Designing a nanobody against FliK

The target is the flagellar hook-length control protein FliK from Flavobacteriales, possibly a single domain of it: MPVVPSVGFQIRTLPVGYKRVNFNNRSYYAHNGIYFVKVNNYYEVITPEIGTVVYELPEDVEKVTIDGARYYEFNNVLYEKIQVDGTRAYEVIGFVEN

The starting nanobody, numbered sequentially along its chain, was: QVQLVESGGGSVQAGGSLRLSCAASGYTLSTYVVGWFRQAPGKEREGVAALNAAQDGWYYADSVKGRFTVSLDNAKNTVYLQMNSLKPEDTALYYCAAMTGTGFSQNKASDYDYWGQGTQVTVSA

This is the structural model for those sequences.
Amino acid sequence: MPVVPSVGFQIRTLPVGYKRVNFNNRSYYAHNGIYFVKVNNYYEVITPEIGTVVYELPEDVEKVTIDGARYYEFNNVLYEKIQVDGTRAYEVIGFVEN
Amino acid sequence: QVQLVESGGGSVQAGGSLRLSCAASGYTLSTYVVGWFRQAPGKEREGVAALNAAQDGWYYADSVKGRFTVSLDNAKNTVYLQMNSLKPEDTALYYCAAMTGTGFSQNKASDYDYWGQGTQVTVSA
């Protein structure tokens, strides 16, 4: 299993290749299934809100089938594949406990 | 054989300061994630602080933010935990731990591969 940062981990500079994510008038940053918010001059790892949409998932995402439907899980976050204006995307629909 | 050795523990009155050291043999700490954990009698072990020098990242538990600082001295291959404004509730056995990894610092003890024996910190009222 890949090692991922805990919620509350702070970093001075976002990883290369991060993407900006906007939801509910708030800006997040996402990189390989990890979400950040800016706090002063640093970034802090957070849990994404349900309804957050991203356009890519990490290569090592787990595929999960529930009642015949396909979902995706990474770092305890559960995603559903959706279409946004004809573009493939993934929406946070819940969380799993480990 | 990889070994982690903590030192710097002791007794201090509330409001005082201590600096814990974690020295390593057998590997270079700057390429690892180094974490500090503590366990008080009757309580579960908790992650206190962590440093990922390679990623310029860090973690502090809410209970210690602003009071504790983790740092690395590459020349001495030693990670420090500077503990200021100590409170009686900081009394615990403090452990240094290390993990190999390409990710960020972690507060989950199960992610750490190597552990020291612990150093006692006692803060009296």
């Amino acid at each position: 299993m890949p090692v991922v940062p805990s919620v509350g981990f702070q970093i001075r500079t976002l990883p290369v290749g991060y993407k900006r994510v906007n939801f509910n008038n708030r800006s997040y940053y996402a990189h390989n299934g990890i979400y950040f918010v800016k706090v002063n001059n640093y970034y802090e790892v957070i849990t994404p809100e349900i309804g957050t949409v991203v356009y890519e998932l990490p290569e090592d995402v787990e595929k999960v089938t529930i009642d015949g439907a396909r979902y995706y899980e990474f770092n305890n976050v559960l995603y559903e594949k959706i279409q946004v204006d004809g573009t493939r995307a993934y929406e946070v629909i819940g969380f799993v406990e480990n | 054989q990889v070994q982690l050795v903590e030192s710097g523990g002791g007794s201090v009155q509330a409001g005082g300061s201590l600096r814990l050291s974690c020295a390593a043999s057998g590997y270079t700490l700057s390429t690892y994630v180094v974490g500090w954990f503590r366990q008080a009698p009757g309580k579960e072990r908790e992650g206190v602080a962590a440093l990922n020098a390679a990623q310029d990242g860090w973690y502090y538990a809410d209970s210690v933010k602003g009071r504790f600082t983790v740092s690395l001295d590459n020349a001495k291959n030693t990670v420090y935990l500077q503990m200021n404004s100590l409170k009686p509730e900081d009394t615990a056995l403090y452990y240094c731990a290390a993990m190999t990894g390409t990710g960020f610092s972690q507060n989950k003890a199960s992610d750490y591969d190597y552990w020291g024996q612990g150093t006692q910190v006692t803060v009296s009222a």

All structures and effects on binding described here were computed, and none has been tested by experiment.

Step 1. The swaps G57D and Y59F were made in the binder's CDR2. Gly57 had grazed the target's Phe9, Gln10 and Ile11, while Tyr59 had rested on its Gly8 and Phe9. The variant was a poorer predicted binder, so the starting design remained the template. No reliable pose emerged, and either the added charge or the missing hydroxyl could have been responsible.

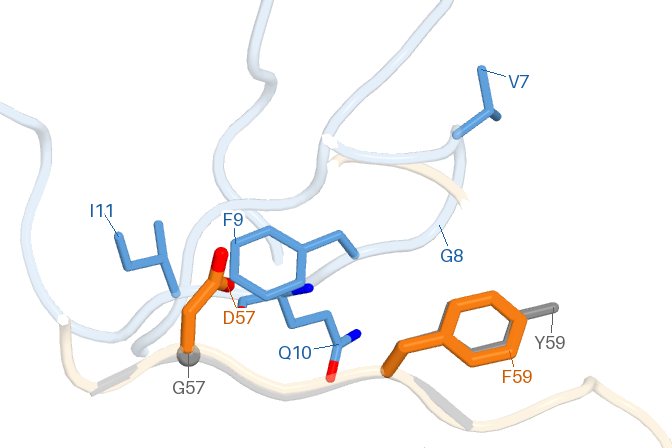
Y59F and G57D near target residues Val7 to Ile11, overlaid on the earlier pose, with old side chains gray, new ones orange and the target blue. These views use one predicted model apiece and draw its polar contacts as dashes; the text goes by what most predictions agree on, which may be fewer bonds.

Step 2. A54K and Q55V in CDR2 were combined with M99R in CDR3. Ala54 had lacked a steady contact, Gln55 had brushed the target's Ile11, and Met99 its Val3. The modelled interface deteriorated. The complex could not be placed with confidence, perhaps because two new positive charges suited this largely nonpolar stretch badly.

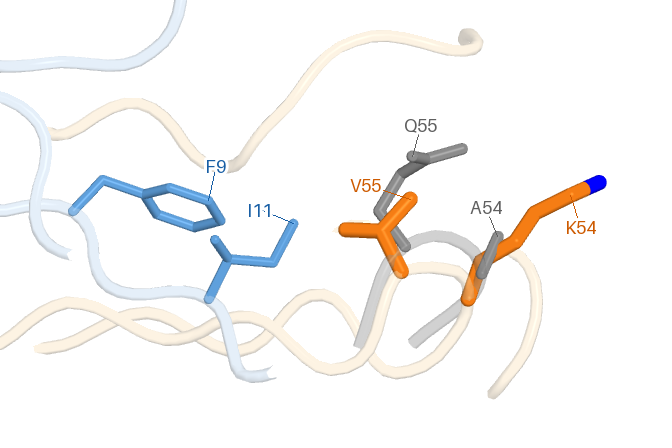
Q55V and A54K with the target's Phe9 and Ile11.

Step 3. G57R alone replaced the glycine lying lightly against the target's Phe9, Gln10 and Ile11. This gave a poorer predicted binder, with no dependable pose. A long, charged side chain may have been hard to accommodate there, or the loop may have needed glycine's backbone freedom.

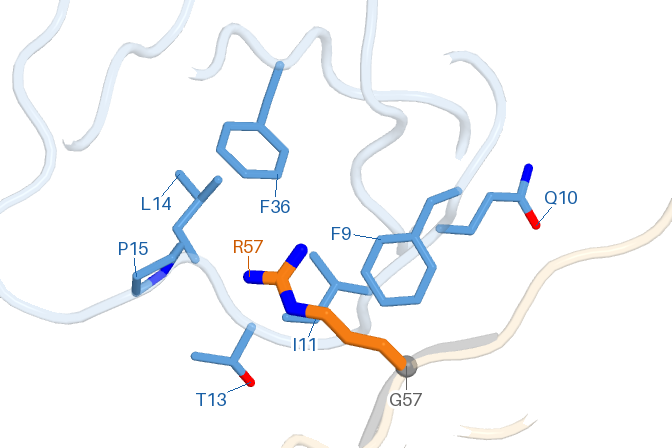
G57R overlaid on the earlier pose, near the target's Phe9, Gln10, Ile11 and Thr13.

Step 4. W58N in CDR2 was paired with F104Y in CDR3. Trp58 had hydrogen-bonded to the target's Gln10, including backbone to backbone, and packed against Gln10, Ile11, Arg12 and Tyr42. Phe104 had leaned on the target's Pro5. The modelled interface deteriorated, and the pose became uncertain. Losing the broad indole surface was a plausible cause, though the swaps were not separated.

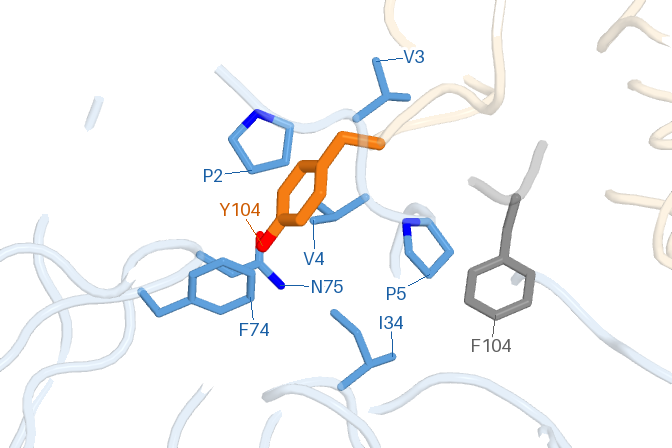
F104Y overlaid on the earlier pose, near target residues Pro2 to Pro5, Phe74 and Asn75.

Step 5. Q55K, Y59Q and S105P came together. On the target, Gln55 had skimmed Ile11, Tyr59 had covered Gly8 and Phe9, and CDR3's Ser105 had just reached Pro5 and Ser6. The result was a poorer predicted binder without a settled pose. Removing an aromatic ring or constraining CDR3 with proline might each have contributed.

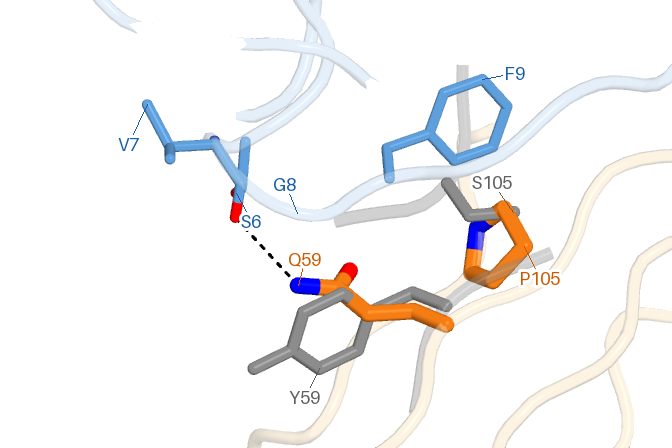
Y59Q and S105P beside target residues Ser6 to Phe9.

Step 6. V33L, N52Y and G103R altered one residue in each CDR. Val33 and Asn52 had made no steady contact, and Gly103 had only grazed the target's Val3. The modelled interface improved, and all three swaps entered the template. Leu33 brushed the target's Phe9, Tyr52 packed against its Val3, and Arg103 lay on its Val4 and formed a salt bridge with its Asp60. Together, the larger side chains probably outweighed a lost hydrogen bond from binder Asn107 to target Ser6.

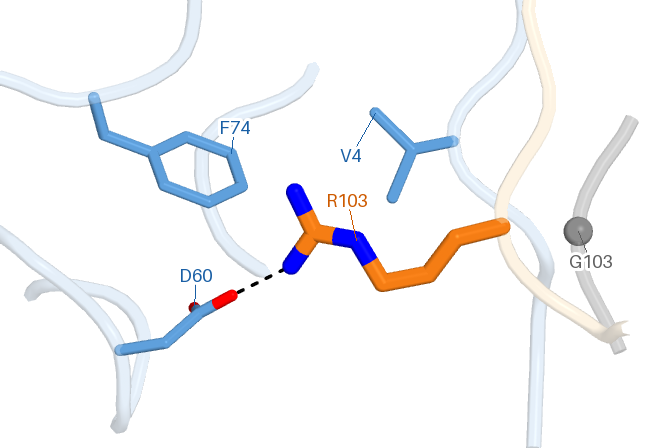
G103R with the target's Val4, Asp60 and Phe74, the old binder overlaid on the new pose.

Step 7. D56W in CDR2 accompanied Q106L in CDR3. Asp56 had held the target's Arg12 through a salt bridge, packing and a backbone hydrogen bond. Gln106 had bonded to the backbone of the target's Ser6 and packed against Ser6 and Phe9. The modelled interface deteriorated sharply. No trustworthy pose remained, probably because neither hydrophobic side chain could reproduce the polar interactions it displaced.

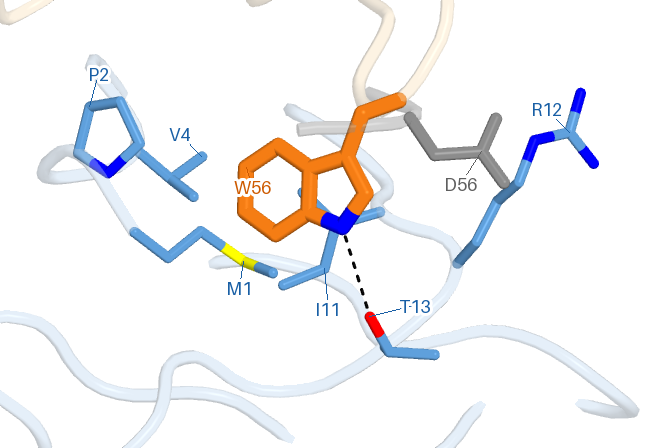
D56W near the target's Ile11, Arg12 and Thr13.

Step 8. G101K and A109S changed two CDR3 residues with no steady hold on the target. The variant was a better predicted binder and became the template. Neither new residue made a steady contact either, but binder Phe104 gained backbone hydrogen bonds with the target's Val4 and Ser6, and binder Tyr52 now packed on its Phe9. The benefit may have come indirectly, through the shape of the loop.

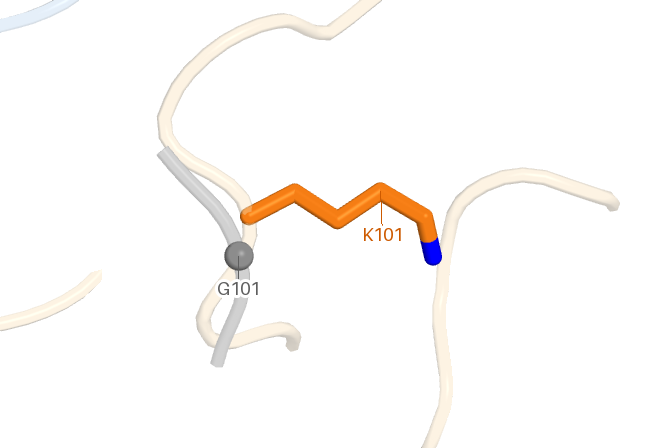
G101K, the old binder overlaid on the new pose, with no target residue close enough to draw.

Step 9. S105R and Q106A changed neighbours in CDR3. Ser105 had lightly met the target's Ser6. Gln106 had hydrogen-bonded to Ser6 and to the backbone of Ser6 and Val7, while packing on Ser6 and Phe9. A much poorer predicted binder resulted. Arg105 packed against Ser6, and Ala106 kept contact with Phe9 and a bond from its own backbone to Ser6. These apparently could not replace the network around glutamine's amide.

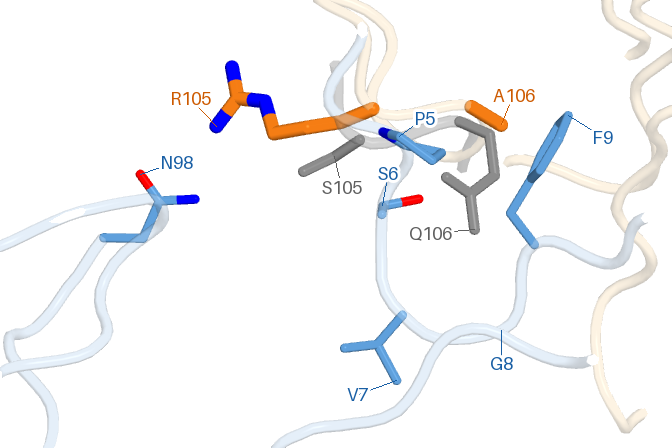
Q106A and S105R beside target residues Pro5 to Phe9.

Step 10. D56Y alone replaced the aspartate paired with the target's Arg12 by charge, packing and backbone bonding. The modelled interface deteriorated severely, leaving no credible pose. Together with the tryptophan in step 7, this suggested that an aromatic ring could not stand in for the negative charge.

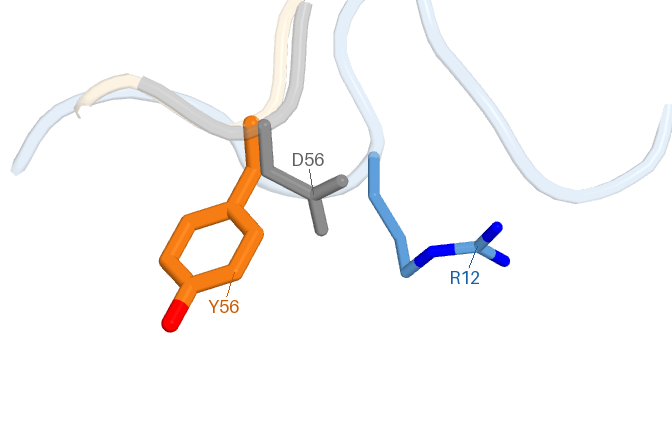
D56Y with the target's Arg12.

Step 11. The swaps were D56E, G57L and F104Y. Asp56 had gripped the target's Arg12, and Gly57 had skimmed its residues Phe9 to Ile11. Phe104 had packed on the target's Val3, Pro5 and Phe9 and bonded to the backbone of Val4 and Ser6. This combination was a poorer predicted binder. Glu56 kept the salt bridge but not the backbone bond, Leu57 spread over the target's Met1, Val3, Pro5, Phe9 and Ile11, and Tyr104 shifted to its Val4, Phe74 and Asn75. The target's Val4 now paired with the backbone of binder Arg103 and Ser105 instead of Thr102 and Phe104, suggesting a less favorable alignment.

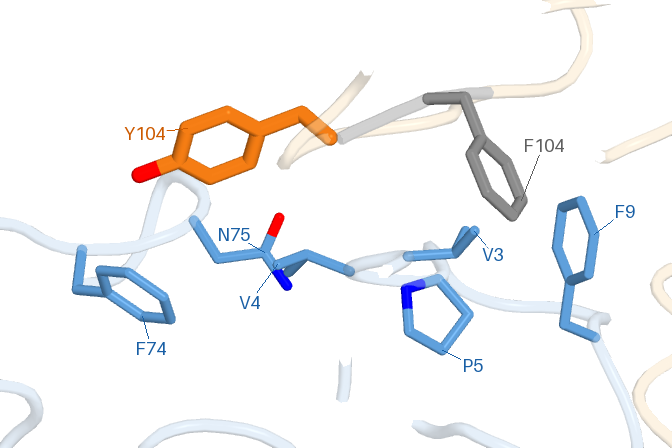
F104Y among the target's Val3, Val4, Pro5, Phe9, Phe74 and Asn75.

Step 12. L33F, G57A and F104G were introduced together. Leu33 and Gly57 had made only light contacts around the target's Phe9, whereas Phe104 had supplied packing and backbone bonds between its Val3 and Phe9. The modelled interface deteriorated. Phe33 took over the packing on Val3, Pro5 and Phe9, and Ala57 met Pro5, but Gly104 merely brushed Ser6. Despite new contacts elsewhere, binder Asp56 and Thr102 also lost their backbone bonds, so relocating the ring seemed not to preserve the backbone pairing.

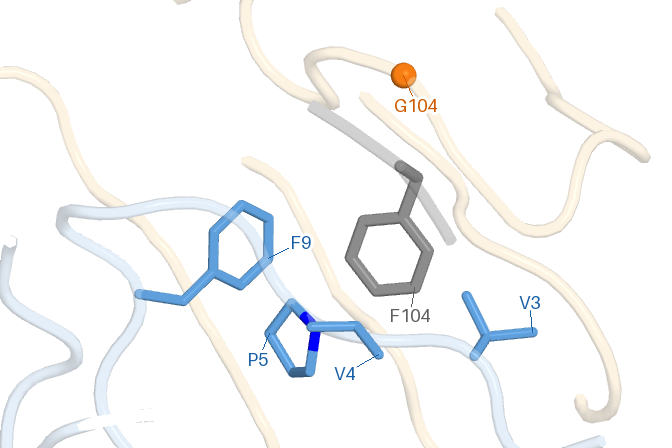
F104G with the target's Val3, Val4, Pro5 and Phe9.

Step 13. Q55I replaced a CDR2 glutamine that by now rested on the target's Val3. The variant was a better predicted binder and took over as the template. Ile55 packed against both Val3 and Phe9, although binder Tyr59 eased away from the target's Gly8. A branched hydrocarbon probably matched this nonpolar patch better than an amide did.

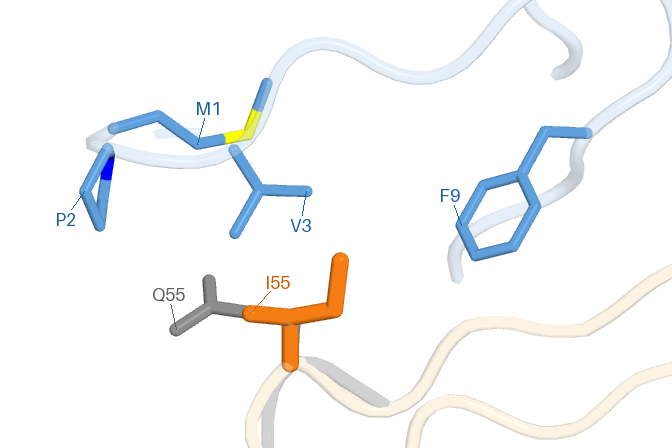
Q55I near the target's Met1, Pro2, Val3 and Phe9.

Step 14. K108Y changed a CDR3 lysine that had no steady target contact. The modelled interface deteriorated. Tyr108 only grazed the target's Asn98, while binder Leu33 and Tyr59 gained packing on its Phe9 and Gly8, respectively. These contacts did not explain the result.

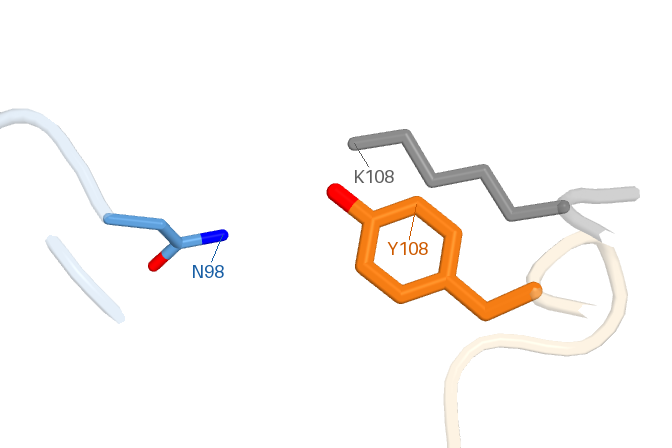
K108Y with the target's Asn98.

Step 15. Y52M, W58V and Q106K were combined. On the target, Tyr52 had covered Val3 and Phe9, Trp58 had bonded to Gln10 and spanned Gln10 to Arg12 and Tyr42, and Gln106 had engaged Ser6, Val7 and Phe9. The outcome was a far poorer predicted binder, with no convincing pose. Removing two rings and an amide at once probably cost too much, though their shares were unknown.

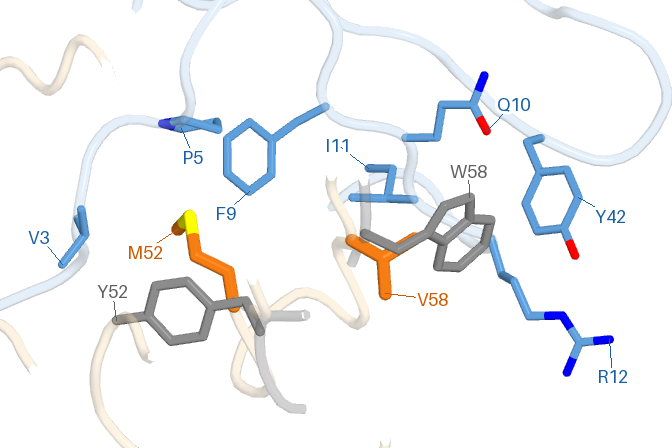
W58V and Y52M near the target's Val3, Phe9, Gln10, Ile11, Arg12 and Tyr42.

Step 16. G57P, Y59E and S105A changed three lightly engaged residues. Gly57 had bordered the target's Phe9 to Ile11, Tyr59 its Gly8 and Phe9, and Ser105 its Ser6. The modelled interface deteriorated greatly, and no pose could be trusted. Proline may have distorted the backbone between the binder's Asp56 and Trp58, or glutamate may have been ill suited beside the target's Phe9.

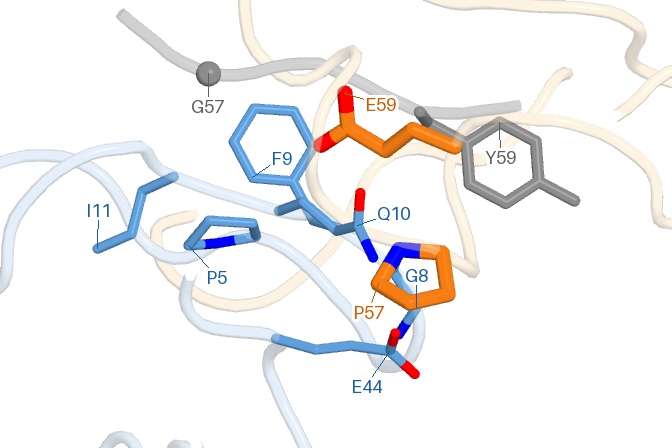
G57P and Y59E overlaid on the earlier pose, near target residues Gly8 to Ile11.

The best design was the template from step 13, carrying V33L, N52Y, Q55I, G101K, G103R and A109S. It had a confidently modelled interface and was a far better predicted binder than the starting nanobody: QVQLVESGGGSVQAGGSLRLSCAASGYTLSTYLVGWFRQAPGKEREGVAALYAAIDGWYYADSVKGRFTVSLDNAKNTVYLQMNSLKPEDTALYYCAAMTKTRFSQNKSSDYDYWGQGTQVTVSA

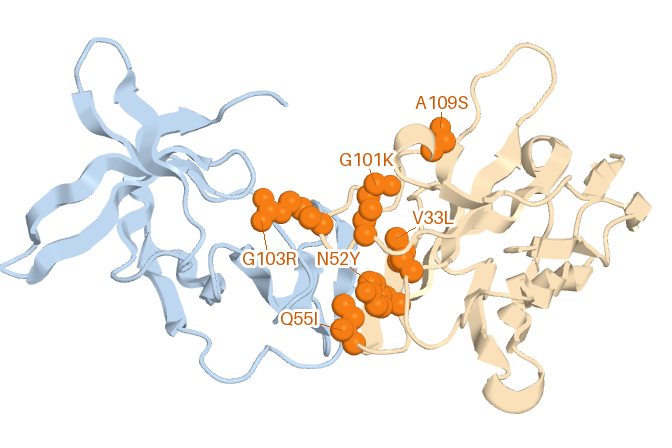
The whole final complex, with the target pale blue, the binder pale orange and side chains that differ from the start as orange spheres.

The predictions favor a binder that follows the target from Pro2 to Arg12, combining backbone pairing with nonpolar packing. In CDR2, they favor an acidic residue at 56, preferably aspartate, facing the target's Arg12, and a broad aromatic, Trp58, across its Gln10, Ile11, Arg12 and Tyr42. The target's Val3 and Phe9 suit hydrophobic side chains such as the binder's Tyr52, Ile55 and Phe104. In CDR3, Thr102 and Phe104 supply backbone bonds, Arg103 packs on the target's Val4, and the amide of Gln106 suits its Ser6 and Val7. The Arg103 salt bridge seen in step 6 was not among the final contacts.

The predictions argue against an aromatic at binder position 56, arginine at 57 and tyrosine at 108, each tested alone. Every variant that replaced Gly57, Trp58, Tyr59, Phe104 or Gln106 also fared worse, although most of that evidence came from combined swaps. Added packing did not help in the variants that disturbed the existing backbone pairing, so the models favor building nonpolar contact around those bonds while keeping them intact.